Mutating a minibinder against a MaoC-like protein

The target was a MaoC-like domain-containing protein from Streptomycetaceae.

Target sequence: MSGTPDDGPTPPDLAVGQVLRERRVITAEDITAFADLAGDRGRHHLPDQGRAMAHGLLTASLATKIGGRLNFIARRMGWEFLRPVWSGDTITAEVTVRALHEVRSGTGVEFDIEILNQDGETVLRGDSSGVIRG

Starting binder sequence: DLLVLILDVADELGILRFKLEVYREGDNEIAIIETENQTIKIFATKRGINVVRITRDGDKWAYLLRDDAELREFLLRVLREDS

The predicted pose of the binder on its target:
Amino acid sequence: MSGTPDDGPTPPDLAVGQVLRERRVITAEDITAFADLAGDRGRHHLPDQGRAMAHGLLTASLATKIGGRLNFIARRMGWEFLRPVWSGDTITAEVTVRALHEVRSGTGVEFDIEILNQDGETVLRGDSSGVIRG
Amino acid sequence: DLLVLILDVADELGILRFKLEVYREGDNEIAIIETENQTIKIFATKRGINVVRITRDGDKWAYLLRDDAELREFLLRVLREDS
Repeated sequence: MSGTPDDGPTPPDLAVGQVLRERRVITAEDITAFADLAGDRGRHHLPDQGRAMAHGLLTASLATKIGGRLNFIARRMGWEFLRPVWSGDTITAEVTVRALHEVRSGTGVEFDIEILNQDGETVLRGDSSGVIRG
Repeated sequence: DLLVLILDVADELGILRFKLEVYREGDNEIAIIETENQTIKIFATKRGINVVRITRDGDKWAYLLRDDAELREFLLRVLREDS
């Protein structure tokens, strides 16, 4: 007998409470390459310490990479940008399955998202709901 | 795509702390941007883009924009105070 919100078989790759992780070192070269790909619309930020600031899209992409691997189609995304990410930072995305439920088109999923830097500080907090098609 | 447009503007202006929520409803997109100084609600449809801006003082302004280019220019202007 299951006492969890899921109450039954989970999708093959997911369970409520499961944490999916991606980790990446963000380099100055990554930031330059991203800026070049985006057509130089972002800006390099060269603060007192000689480091560049990562674009918000680059940081967020670490979490959306996880969704892409699951064939997740978001219907709603919420993002809270809390701290800058600098060249040289290691960021870890932690995507937690908050809820699973059956829908006509597949499996409905709700995710909580947190991206932390190497010091354990949250740089981005988010959540998303949508569908994984089977 | 409102997510990409809004994040690109925030990156260009160097806005460090903000909240962004994006919803899809059929062919329409809805976004809510919250910064220390203002809330901007965007309702993008095939016919145009409706924007409601709520300032820190509680004043509410409504705008009708034609397309993504006008939206980008608008956001660059009003979000400058958050940079």

All structures and binding changes here came from a model's predictions of each variant's interface, not from measurements.

The first mutant combined Asp11Ser and Leu16Thr in the binder, and its predicted binding was weaker than that of the starting design, which remained the parent. In the binder's first helix, Ser11 lay against target His55 and hydrogen-bonded to the backbone of target Gly56, as aspartate had. In the following loop, Thr16 kept leucine's contact with target Met53 and also reached Pro84. These contacts did not explain the decline.

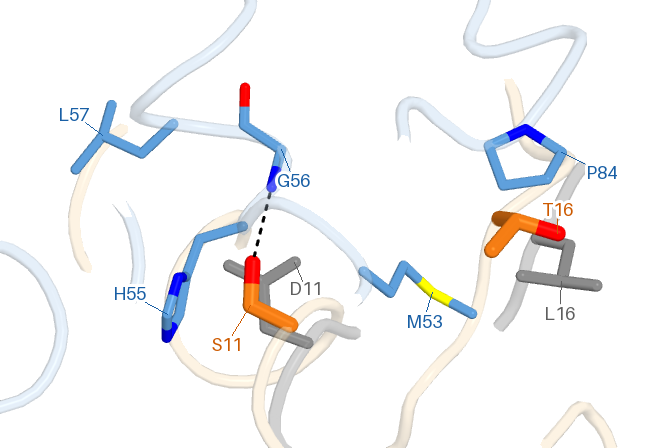
Asp11Ser and Leu16Thr are shown with target Met53, His55, Gly56, Leu57 and Pro84, with old side chains gray, new ones orange and target residues blue. Only one of the repeated predictions is pictured each time, with dashes for its possible hydrogen bonds; the description keeps to bonds found in a majority of the models.

Phe18Tyr, in the binder's first strand, left predicted binding about the same and was not kept. Both residues paired backbone to backbone with target Phe81 and rested against it. The ring they share appeared to be sufficient, with the added hydroxyl finding no new partner.

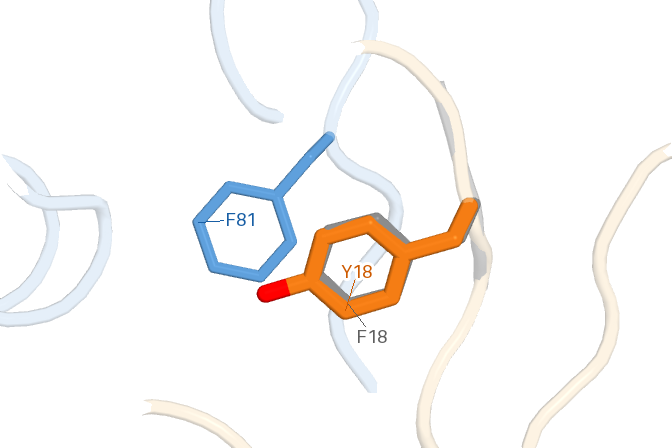
Phe18Tyr is shown beside target Phe81.

Leu3Lys with Asp8Gly, both in the first helix, was strongly disfavored by the calculation. In the parent, Leu3 touched target Met77 and Asp8 touched target Arg41, but the mutant could not be placed reliably. A charged lysine may have been a poor neighbor for methionine, or glycine may have loosened the helix; this pair alone could not distinguish the two.

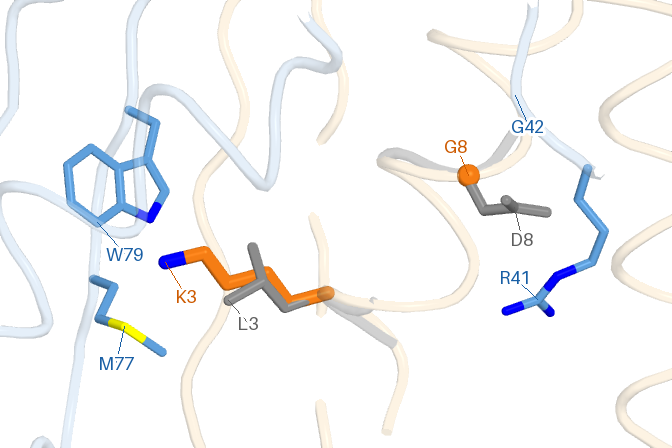
Leu3Lys and Asp8Gly are overlaid on the parent's pose near target Arg41, Gly42, Met77 and Trp79.

Pairing Leu7Val with Phe18Asp made predicted binding far weaker. The parent's Leu7, in the first helix, lay against target Leu57 and Phe81, and its Phe18 met the same Phe81. The mutant had no dependable bound structure. Shortening one side chain while making the other charged plausibly broke up this hydrophobic cluster.

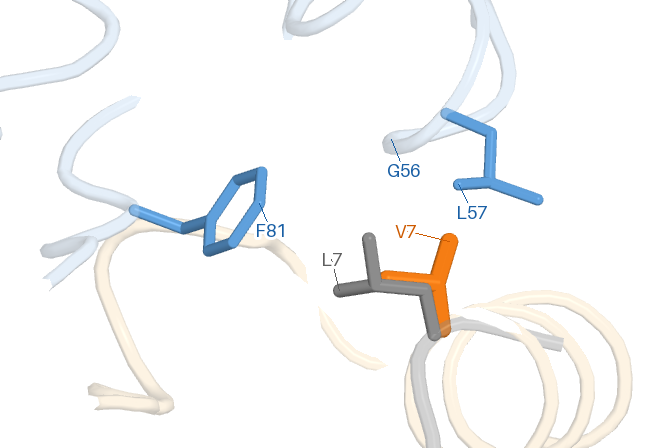
Leu7Val is overlaid on the parent's pose with target Gly56, Leu57 and Phe81.

Predicted binding was also far weaker with Leu20Asp alone. Binder Leu20 had paired with the backbone of target Trp79, in the middle of the strand joining the two proteins, and the mutant's position on the target was uncertain. Aspartate has the same backbone groups, but it is a poor strand former and costly to shield from water. The likely lesson was that even a backbone contact depends on a suitable side chain.

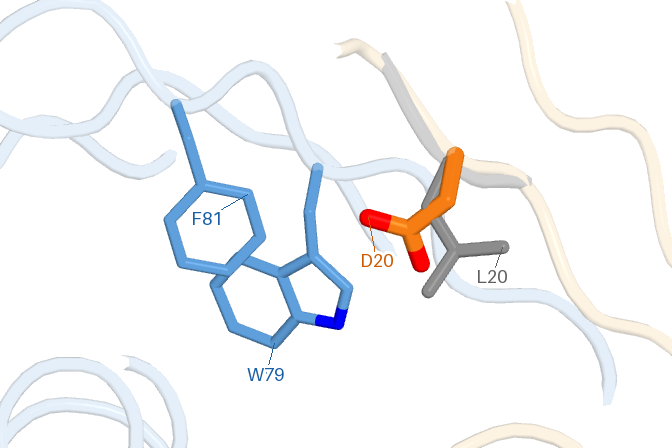
Leu20Asp is overlaid on the parent's pose beside target Trp79 and Phe81.

The calculation heavily disfavored Arg17Met together with Glu21Ser. In the parent, loop residue Arg17 leaned on target Leu82, while strand residue Glu21 touched target Arg76 and Gly78 and formed a salt bridge with that arginine. No trustworthy arrangement emerged for the mutant. Serine cannot supply the bridge's negative charge, a possible cause, although the loss of Arg17 could also have mattered.

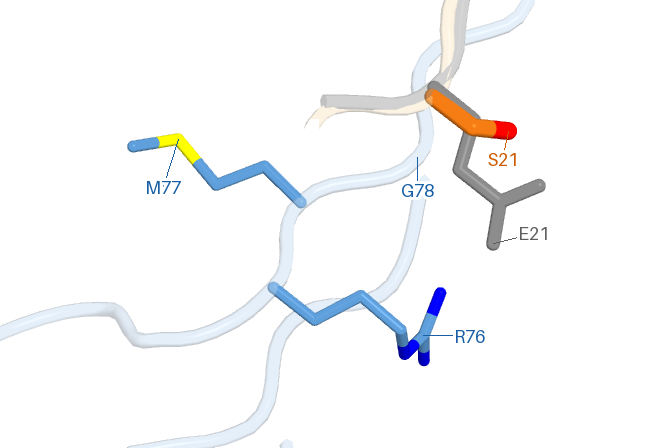
Glu21Ser is shown with target Arg76, Met77 and Gly78.

Leu7Ile made little difference to predicted binding, so the starting design was still the parent. Isoleucine preserved the contacts with target Leu57 and Phe81 and added Gly56. Nearby, binder Asp11 gained hydrogen bonds from its backbone to target His45 and to the backbone of target Leu57. A richer set of modelled contacts thus did not guarantee a better outcome.

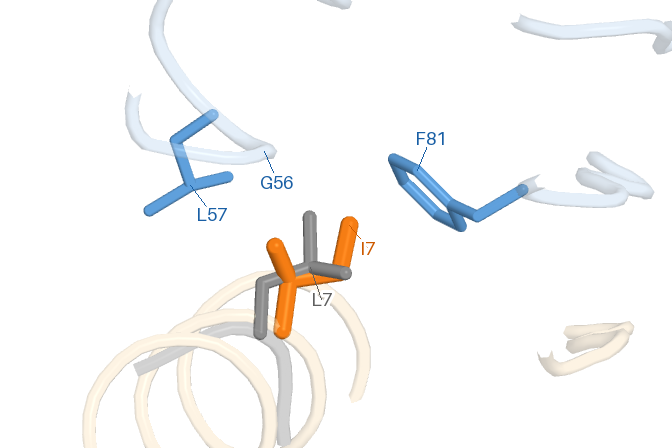
Leu7Ile is shown among target Gly56, Leu57 and Phe81.

The calculation was similarly indifferent to Glu12Ile, which was set aside. In the first helix, Glu12 had only grazed target Arg41 and Arg43, and isoleucine came just within reach of Asp40 and His44. Such a marginal side chain presumably had little to lose or gain by giving up its charge.

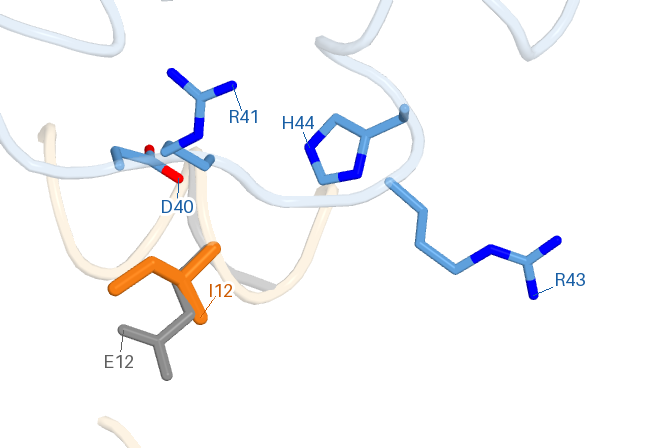
Glu12Ile is shown near target Asp40, Arg41, Arg43 and His44.

Leu7Ile combined with Leu16Val gave stronger predicted binding, and this mutant became the parent. Ile7 again added target Gly56, with the same extra hydrogen bonds at binder Asp11. Val16 retained leucine's contact with target Met53 and also met Arg83 and Pro84. Since Leu7Ile alone had been neutral, the gain pointed to valine, either by itself or in cooperation with Ile7. Its compact, nonpolar branch may have fitted well between these target loops.

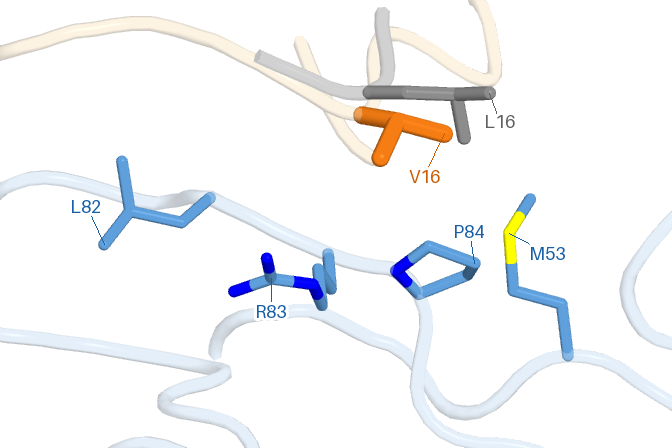
Leu16Val is shown with target Met53, Leu82, Arg83 and Pro84.

Glu12Thr left predicted binding essentially unchanged and was not adopted. In the new parent, Glu12 hydrogen-bonded to target Asp40 through its backbone, and threonine did likewise. As with isoleucine earlier, the side chain here seemed to matter little.

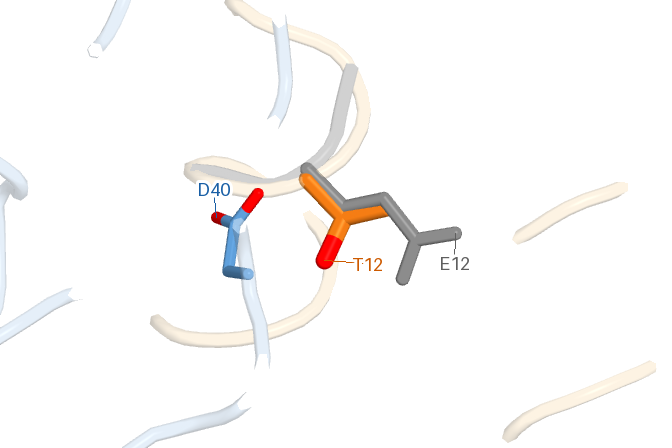
Glu12Thr is shown beside target Asp40.

Phe18Tyr with Glu36Pro was neither favored nor disfavored, and the parent stayed. Tyrosine reproduced phenylalanine's backbone pairing and packing with target Phe81. Binder position 36 sat in a loop with no consistent target contact before or after, which probably helped it tolerate proline.

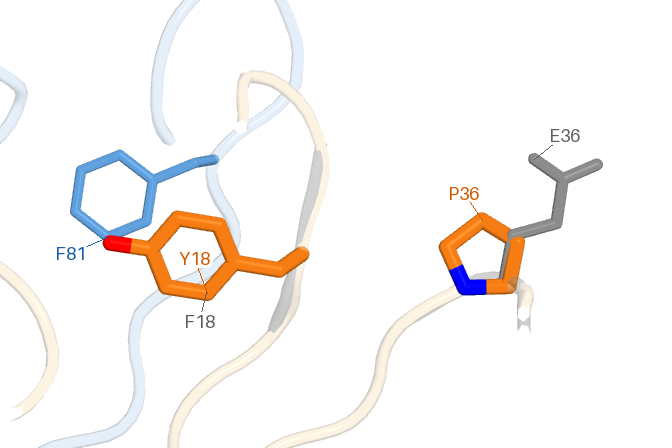
Phe18Tyr and Glu36Pro are shown with target Phe81.

Val16Trp weakened predicted binding and was dropped. Tryptophan still touched target Arg83 and Pro84, but exchanged Met53 for Leu82. The bulky indole may have been unable to settle into the space that suited valine.

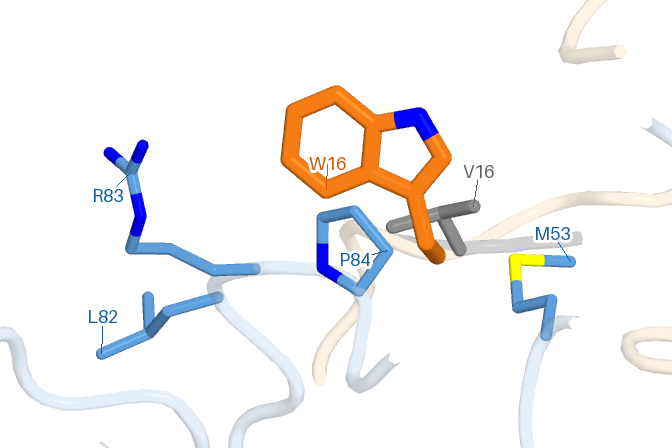
Val16Trp is shown with target Met53, Leu82, Arg83 and Pro84.

With Val16Ile, predicted binding stayed about level, and valine was retained. Isoleucine kept target Arg83 and Pro84 but lost Met53, and binder Arg24 lost its backbone pairing with target Arg75. Because isoleucine gave up Met53 at no clear cost, tryptophan's penalty was more plausibly a matter of size or shape than of that missing contact.

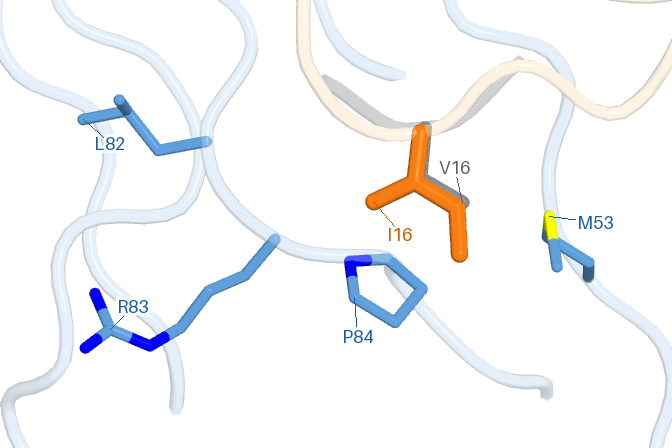
Val16Ile is shown with target Met53, Leu82, Arg83 and Pro84.

Leu3Met together with Phe18Tyr was favored by the calculation, and both mutations passed into the parent. Met3 lay against target Met77 and Trp79, just as Leu3 had in the preceding parent, and Tyr18 engaged target Phe81 as before. The unchanged partners offered no explanation. Tyrosine's earlier neutrality hinted that flexible methionine fitted the hydrophobic surface better, but Leu3Met was not tried alone, so the gain belonged to the pair.

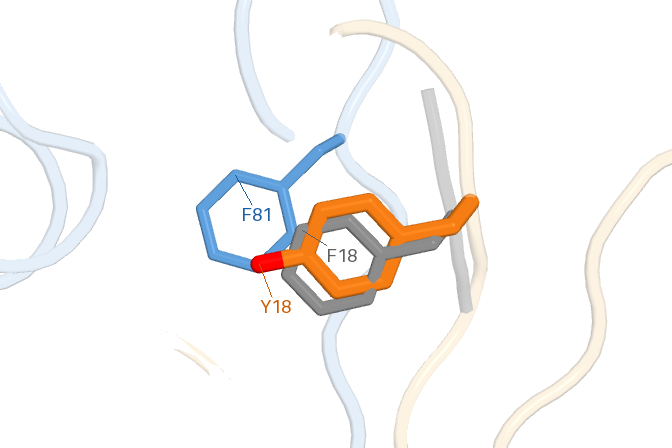
Phe18Tyr is shown against target Phe81.

Asp8Gly on its own strengthened predicted binding and was carried forward. In this parent, Asp8 had sat close to target Asp40, putting negative charges side by side. Glycine only brushed target Asp40 and Leu57, while binder Arg17 gained a hydrogen bond to the backbone of target Leu82. Relief of repulsion probably outweighed glycine's usual cost in a helix. This also cast suspicion on lysine in the earlier Leu3Lys and Asp8Gly mutant, although that had a different parent.

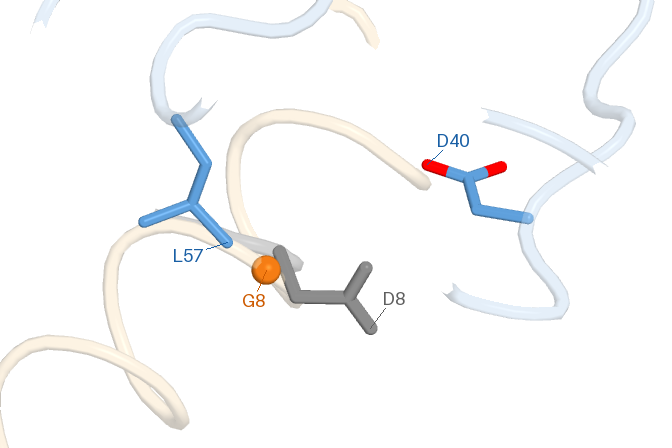
Asp8Gly is shown near target Asp40 and Leu57.

Arg24Gln with Ala31Gly produced no appreciable change in predicted binding, and neither was kept. Arg24 had been in only glancing contact with target Arg75; glutamine restored the backbone pairing, and binder Leu20 gained packing against target Trp79. Position 31, in the binder's second strand, made no persistent target contact with either residue. Pairing at this end of the first strand appeared dispensable, though opposing effects of the mutations could not be excluded.

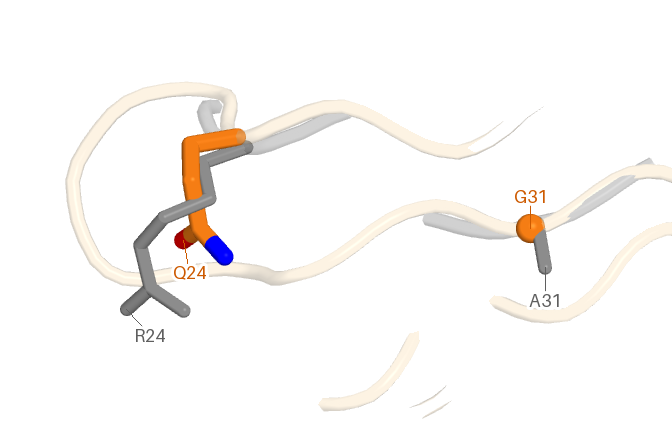
Arg24Gln and Ala31Gly are shown, with no target residue near enough to be drawn.

Ile7Val combined with Asp11Gln was disfavored, leaving the parent in place. Valine kept isoleucine's partners and added target His55. Gln11 still touched His55 and bonded to the Gly56 backbone, but traded the hydrogen bonds with target His44, His45 and Leu57 for bonds to the backbones of Met53 and Ala54. Binder Glu12 lost its hold on target Asp40, and binder Gly14 its bond to target His44. New packing of binder Met3 and Val4 on target Leu57, and of binder Val22 on target Met77, did not compensate. Disruption of the polar network seemed a likely cause, though neither mutation was isolated.

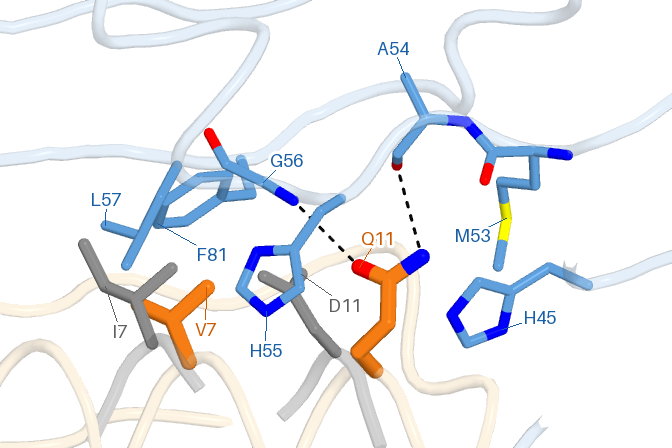
Ile7Val and Asp11Gln are shown with target His45, Met53, Ala54, His55, Gly56, Leu57 and Phe81.

The best design overall carried Leu3Met, Leu7Ile, Asp8Gly, Leu16Val and Phe18Tyr. Its predicted binding was far stronger than that of the start, and its interface was modelled with confidence.

Final binder sequence: DLMVLIIGVADELGIVRYKLEVYREGDNEIAIIETENQTIKIFATKRGINVVRITRDGDKWAYLLRDDAELREFLLRVLREDS

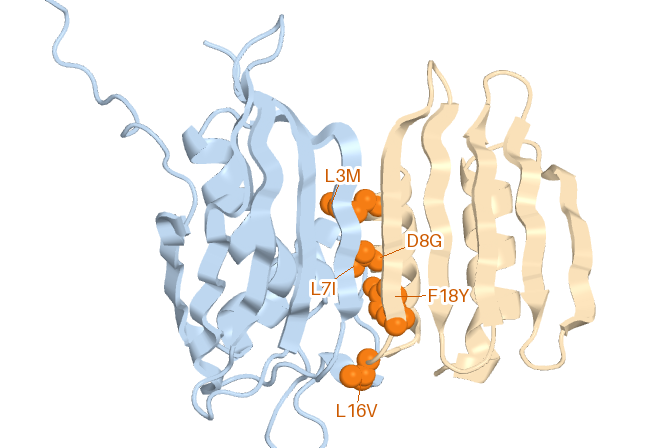
The final complex is shown with the target pale blue, the binder pale orange and the side chains that differ from the start as orange spheres.

Against this target, the predictions favored a binder strand whose positions 18, 20 and 22 paired with the backbones of target Phe81, Trp79 and Met77. The preferred designs had an aromatic ring at 18, leucine at 20 and valine at 22, with Glu21 forming a salt bridge to target Arg76 and with Lys19 and Tyr23 resting on target Glu80 and Arg76. Beside that strand, they placed hydrophobic helix residues on the target: Met3 on Met77 and Trp79, and Ile7 on Gly56, Leu57 and Phe81. Binder Asp11 sat at the center of the hydrogen bonds to the target's loops, and valine or isoleucine suited position 16, next to target Arg83 and Pro84. Binder position 12 tolerated varied side chains.

The predictions argued against aspartate at binder position 20, tryptophan at 16 and a negative charge at 8, near target Asp40. With less certainty, because those mutations came in pairs, they also discouraged charged residues at 3 or 18 and the replacement of Asp11, Arg17 or Glu21.